The target is a leucine-rich repeat protein from Prevotella sp.

Target sequence: METIDNGAFACSRIEQINIPSHIKTIGLSAFRNTGLKSLVIEKSDDDSEKCMICRQAFKHCMQLKKVYLSKNVCLNDDTVFSDCPVLKTIEFDNPEVACK

Starting nanobody (VHH), numbered sequentially rather than by an antibody scheme: QVKLEESGGGLVQAGGSLRLSCAASGSTFGLEDIGWFRQAPGKEREFVADITLSTGSTYYADSVKGRFTIYRDNYKNTVYLQMNSLKPEDTAVYYCNAVDMSDIKEYWGQGTQVTVSS

All structures and binding effects described here are computed, not measured.

The first variant changes S to T at position 57, in CDR2, and is predicted to leave the stability of the complex about the same. The serine only grazes the target's D83, and threonine makes no lasting contact at all. The binder's E44 loses its packing against the target's K100, at no evident cost. The starting design remains the parent, the design on which the next change is made.

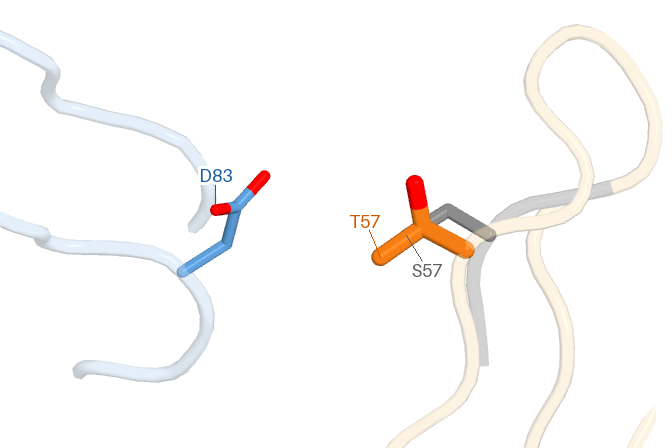
S to T at position 57 near the target's D83, with the old side chain in gray, the new one in orange and target residues in blue. In every panel, a dashed line is a polar contact in that particular model; the description keeps to bonds found in a majority of the models.

Changing T to S at position 52, also in CDR2, is predicted to destabilize the complex. The threonine lies at the fringe of the target's R32, K59 and H60, and with serine the binder has no reliable placement. Such light contacts explain little, though the missing methyl group may help to orient the hydroxyl or support the loop. The parent is kept.

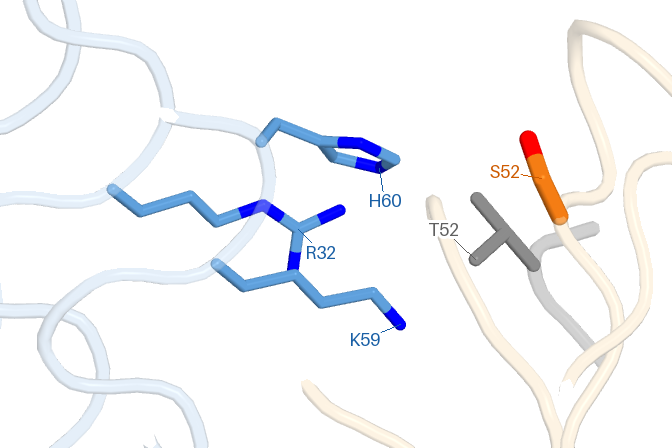
T to S at position 52, with the target's R32, K59 and H60.

In CDR3, I to H at position 104 has a destabilizing predicted effect. Isoleucine rests against the target's N6, whereas the histidine variant cannot be positioned with confidence. A flat, polar ring may be a poor substitute for an aliphatic chain here, and the isoleucine stays.

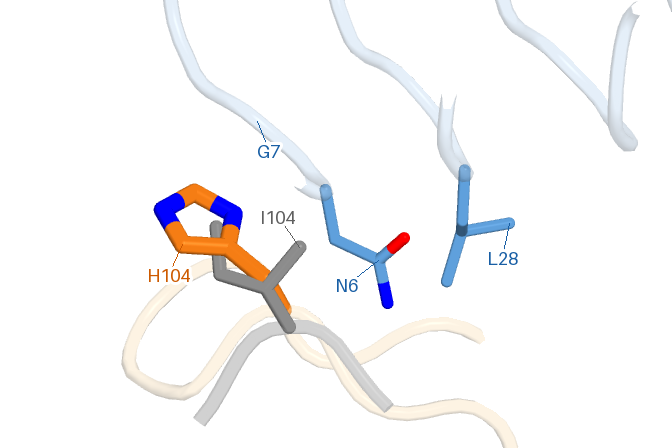
I to H at position 104, with the target's N6, G7 and L28.

S to Y at position 57 is predicted to stabilize the complex. Where serine hardly reached the target's D83, tyrosine packs against it and hydrogen-bonds to its backbone. Elsewhere, the binder's D50 gains a hydrogen bond to the target's Q56, and the binder's Y59 both packs against the target's D78 and bonds to its backbone, while the binder's E44 leaves the target's K100. The long aromatic side chain probably spans a gap that serine and threonine could not. This variant becomes the parent.

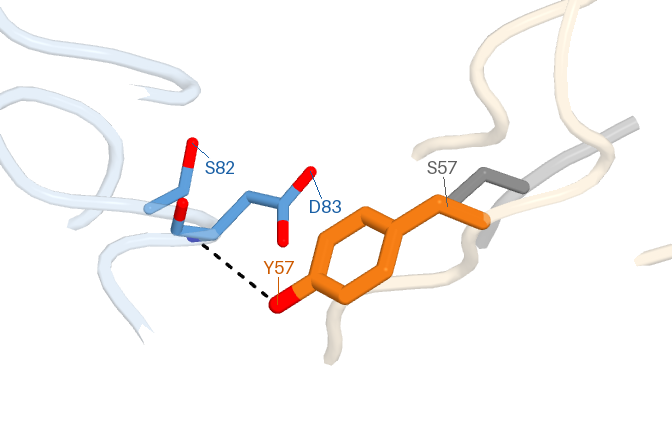
S to Y at position 57, with the target's S82 and D83.

With K to L at position 105, in CDR3, the complex is predicted to be destabilized. Both side chains merely brush the target's L28, so the leucine finds no substantial hydrophobic contact. The hydrogen bond from the binder's D50 to the target's Q56 disappears, but the local contacts do not reveal why. Lysine is retained.

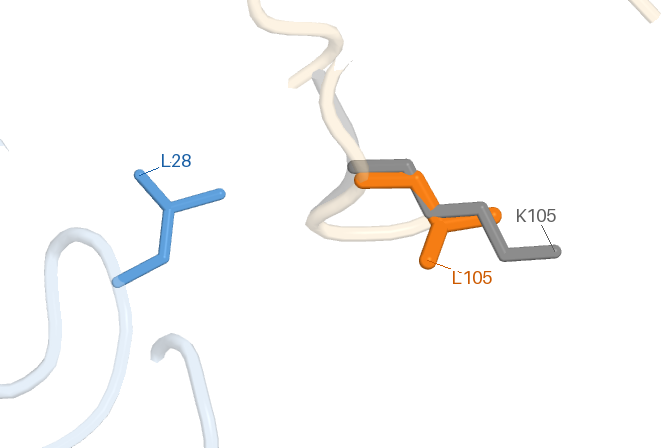
K to L at position 105, with the target's L28.

The change of Y to K at position 57 is expected to destabilize the complex. Lysine forms a salt bridge with the target's D83 in place of the tyrosine's packing and backbone bond. The binder's V99 and W108 gain packing against the target's Q56 and R55, respectively, but three further hydrogen bonds go: binder D50 to target Q56, binder Y59 to target D78, and binder N97 to target R55. A flexible charge pair, which must compete with water, seems not to repay these losses. The parent keeps Y57.

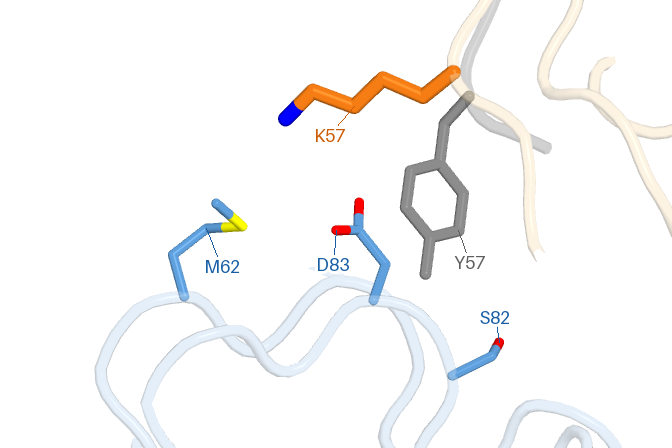
Y to K at position 57, with the target's M62, S82 and D83.

For Y to T at position 59, in CDR2, the prediction is a stabilized complex. Tyrosine bonded to the backbone of the target's D78 and packed against D78 and S82; threonine gives up the bond and sits against the target's D78 and T79. Packing on the target's D77 passes from the binder's F37 to its F47, and the binder's I104 reaches the target's G7. The smaller side chain may let the surfaces settle together more comfortably. T59 joins Y57 in the new parent.

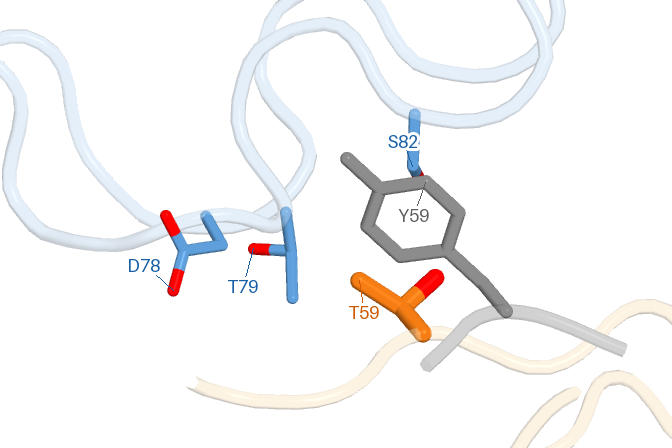
Y to T at position 59, with the target's D78, T79 and S82.

T to H at position 59 destabilizes the complex in the prediction. Histidine restores a hydrogen bond to the backbone of the target's D78, but the threonine's packing on D78 and T79 is lost, as is the contact of the binder's F47 with the target's D77. Both ring-bearing residues make this backbone bond and both fare worse than threonine, which suggests that compact fit counts for more here. Threonine stays.

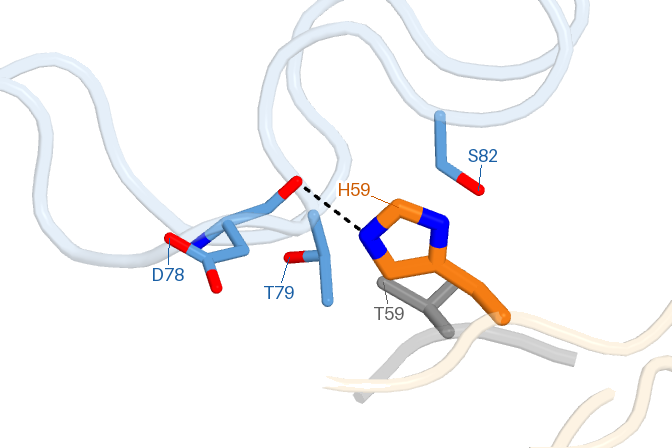
T to H at position 59, with the target's D78, T79 and S82.

A variant with V to T at position 99, in CDR3, is predicted to destabilize the complex. Valine packs against the target's L28. Threonine, similar in shape but polar, instead contacts and hydrogen-bonds to the target's Q56, which loses its bond to the binder's D50. The change thus appears to swap one hydrogen bond for another while surrendering a hydrophobic contact, and it is not carried forward.

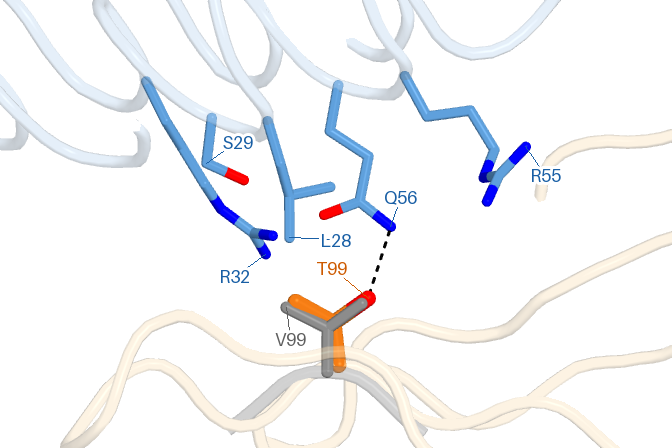
V to T at position 99, with the target's L28, S29, R32, R55 and Q56.

In CDR1, D to N at position 33 is predicted to destabilize the complex severely. The aspartate forms salt bridges with both R32 and K59 of the target, and with asparagine no dependable binding arrangement emerges. Because the two side chains are nearly the same size, the lost negative charge is the likely cause. The parent is unchanged.

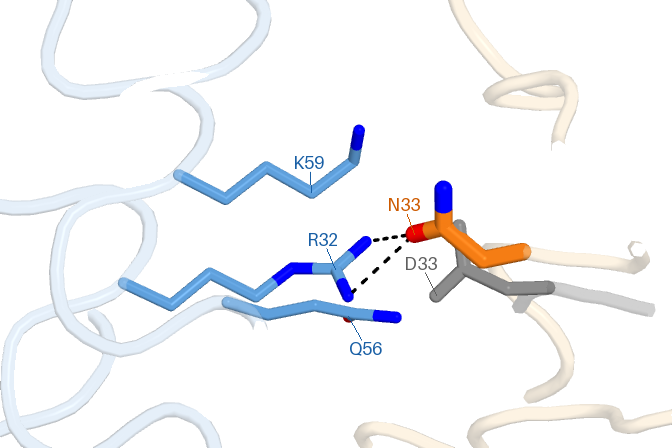
D to N at position 33, with the target's R32, Q56 and K59.

Y to K at position 57, now made in the parent carrying T59, is again predicted to destabilize the complex. A salt bridge to the target's D83 replaces the tyrosine's packing on S82 and D83 and its bond to the D83 backbone. The binder's V99 gains contact with the target's Q56, and packing on the target's D77 reverts from binder F47 to F37. The binder's D50 and T52 lose their hydrogen bonds to the target's Q56 and K59, respectively. In both backgrounds, the ring seems to hold CDR2 better than a complementary charge does, and Y57 remains.

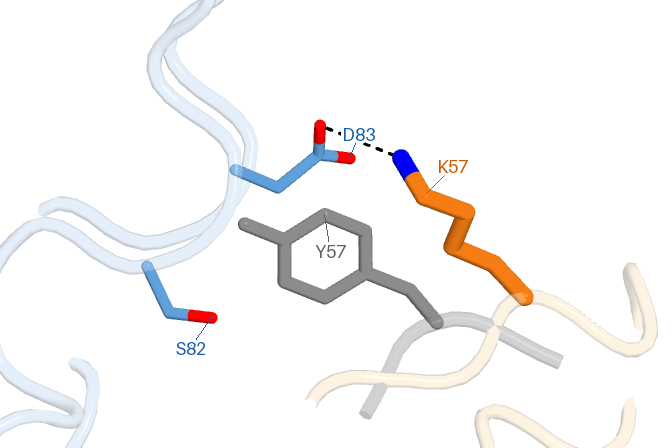
Y to K at position 57, with the target's S82 and D83.

A large predicted destabilization follows the change of E to W at position 106, in CDR3. Glutamate forms a salt bridge with the target's R55, while the tryptophan variant has no trustworthy placement. Removing the charge and adding a bulky ring could each contribute, and this variant cannot separate the two. Glutamate is kept.

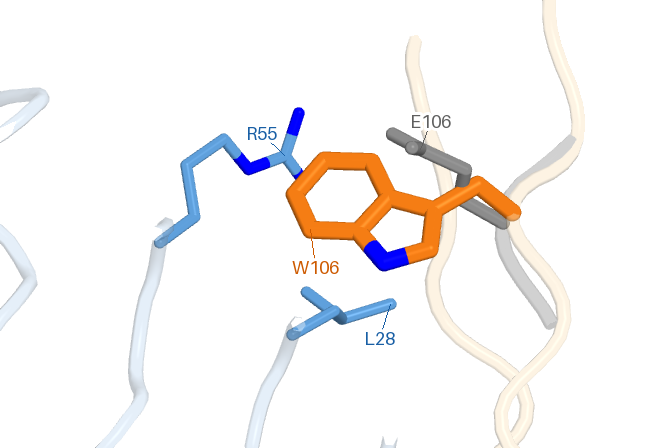
E to W at position 106, with the target's L28 and R55 and the variant laid onto the parent's pose.

T to G at position 52 is computed to destabilize the complex. In this parent the threonine hydrogen-bonds to the target's K59, and glycine has no persistent contact. The binder's E32 gains a salt bridge with the target's R32, but the binder's D50 loses its bond to the target's Q56. Since serine also fell short earlier, the threonine's branched shape probably matters along with its hydroxyl. T52 is retained.

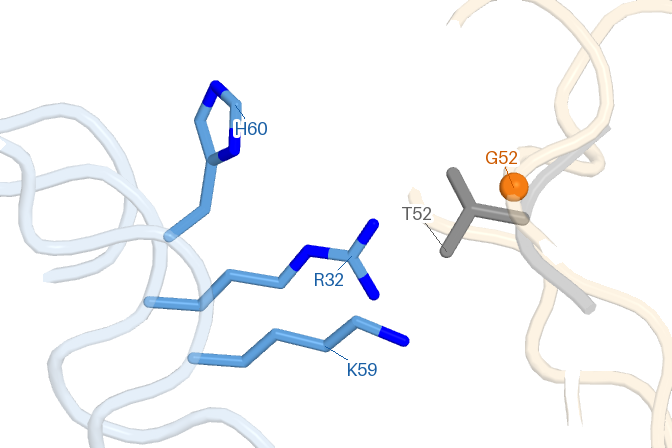
T to G at position 52, with the target's R32, K59 and H60.

Changing D to Y at position 33 is predicted to be strongly destabilizing. The aspartate's salt bridges to the target's R32 and K59 are no longer possible, and the binder cannot be placed with any certainty. An aromatic ring can sometimes pair with positive side chains, but here it seems no substitute for a carboxylate. The parent stands.

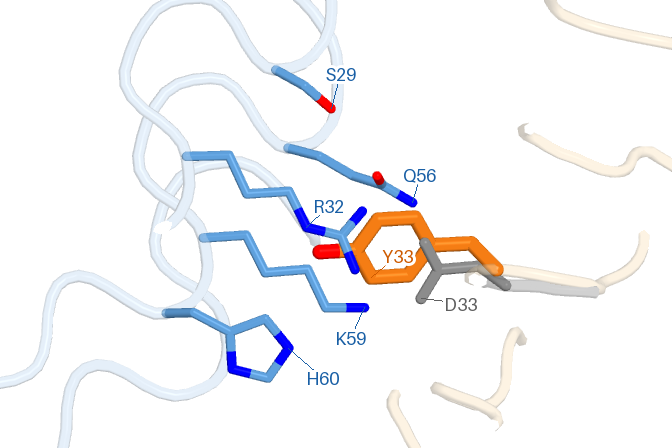
D to Y at position 33, with the target's S29, R32, Q56, K59 and H60 and the variant laid onto the parent's pose.

N to S at position 97, in CDR3, is predicted to stabilize the complex. Both residues hydrogen-bond to the target's R55, so the visible differences lie elsewhere. The binder's V99 gains packing against the target's R55 and Q56, while binder T59 loses contact with target D78 and binder I104 with target G7. The shorter side chain may preserve the bond while letting the valine move closer. This variant, with Y57, T59 and S97, becomes the parent.

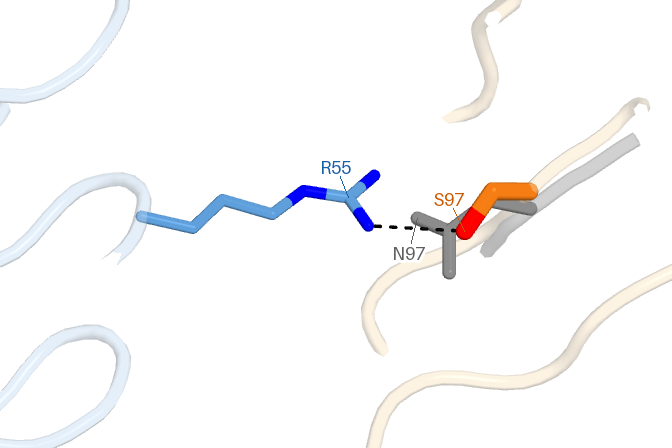
N to S at position 97, with the target's R55.

I to L at position 104 makes little difference to the predicted stability of the complex. Leucine keeps the packing on the target's N6, extends it to G7, and adds a hydrogen bond to N6 through its own backbone. The binder's D50 also gains a salt bridge with the target's K59. These additions bring no clear benefit, so isoleucine stays, but the position appears to accept either aliphatic residue more readily than histidine.

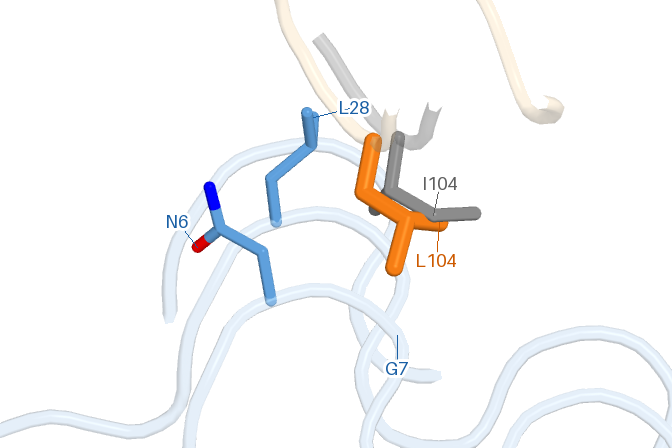
I to L at position 104, with the target's N6, G7 and L28.

With V to Y at position 99, the complex is predicted to be greatly destabilized. Valine now nestles against the target's L28, R55 and Q56, and the tyrosine variant yields no credible arrangement. The ring is probably too large for this space. Together with the threonine result, this points to a site that prefers a small, nonpolar side chain, and valine is kept.

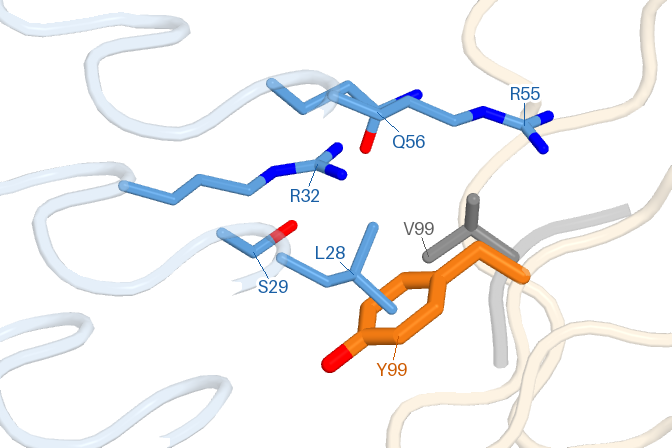
V to Y at position 99, with the target's L28, S29, R32, R55 and Q56 and the variant laid onto the parent's pose.

F to S at position 29, in CDR1, is predicted to be roughly neutral for the complex. Neither residue stays in contact with the target, which may be why so large a difference in size is tolerated. A salt bridge appears between the binder's D50 and the target's K59, again without clear benefit. The parent is kept.

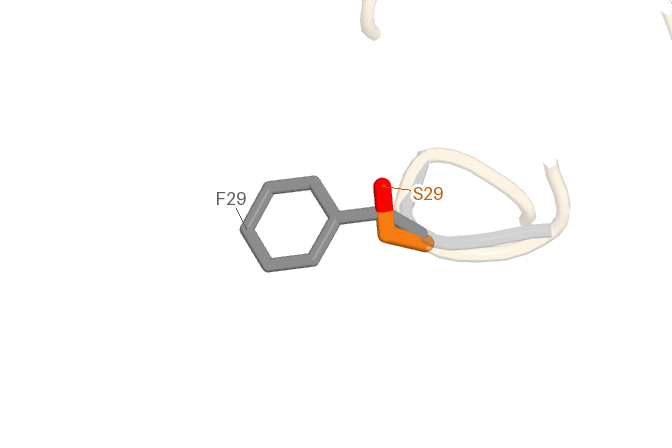
F to S at position 29, with no target residue close enough to be drawn.

The change of D to S at position 33 is predicted to destabilize the complex sharply. Serine preserves the aspartate's hydrogen bond to the target's Q56 but loses the salt bridges to R32 and K59, and new packing of the binder's E32 against the target's R32 does not compensate. Asparagine, tyrosine and serine differ widely in shape, yet all are uncharged and all fare badly, so charge is very likely what matters. Aspartate stays.

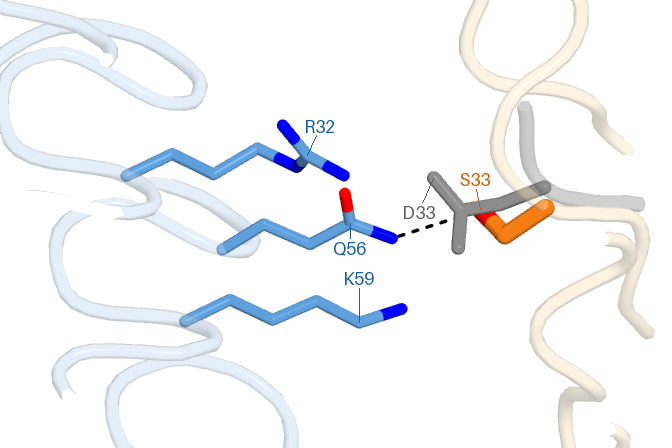
D to S at position 33, with the target's R32, Q56 and K59.

The best design overall carries three changes: S to Y at position 57, Y to T at position 59, and N to S at position 97. It is predicted to form a much more stable complex than the starting nanobody, although its interface is modelled with only moderate confidence.

Final sequence: QVKLEESGGGLVQAGGSLRLSCAASGSTFGLEDIGWFRQAPGKEREFVADITLSTGYTTYADSVKGRFTIYRDNYKNTVYLQMNSLKPEDTAVYYCSAVDMSDIKEYWGQGTQVTVSS

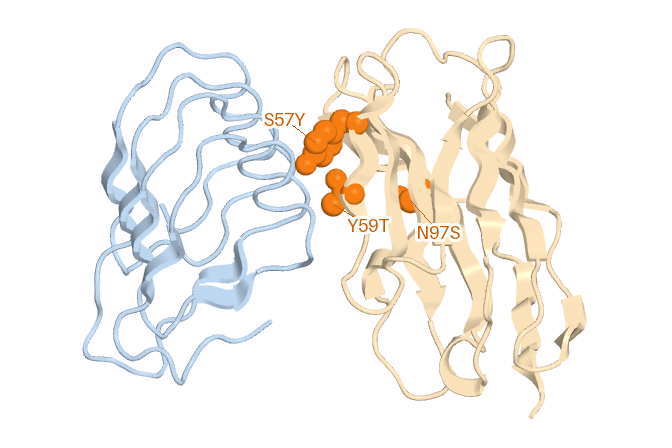
The final complex, with the target in pale blue, the binder in pale orange and the side chains that differ from the start as orange spheres.

Above all, the predictions favor acidic side chains facing the target's basic loop residues. The binder's D33 pairs with the target's R32 and K59, and the binder's E106 with the target's R55; every replacement tried at either position carries a large predicted cost. Around these anchors, small polar residues are favored: serine at binder position 97 bonds to the target's R55, and threonine at 52 to the target's K59. The bond from binder D50 to target Q56 is lost in several destabilized variants, although its contribution is never isolated.

Along the target's stretch from D77 to D83, fit appears to matter most. The predictions favor tyrosine at binder position 57, reaching the D83 backbone, and a compact threonine at 59, which in the final design rests on the target's S82. In CDR3 they favor valine at 99, against the target's L28, R55 and Q56, and isoleucine or leucine at 104, against the target's N6. The binder's F37, F47 and M101 supply further packing, but are untested, as is its D62, which lies near the like-charged D78 of the target.

The predictions argue against removing the binder's acidic anchors, trimming position 52, placing a ring at 59, 99 or 104, making 99 polar, or putting leucine at 105. They also disfavor trading tyrosine for lysine at 57: a new salt bridge or hydrogen bond can be worth less than the contacts it displaces.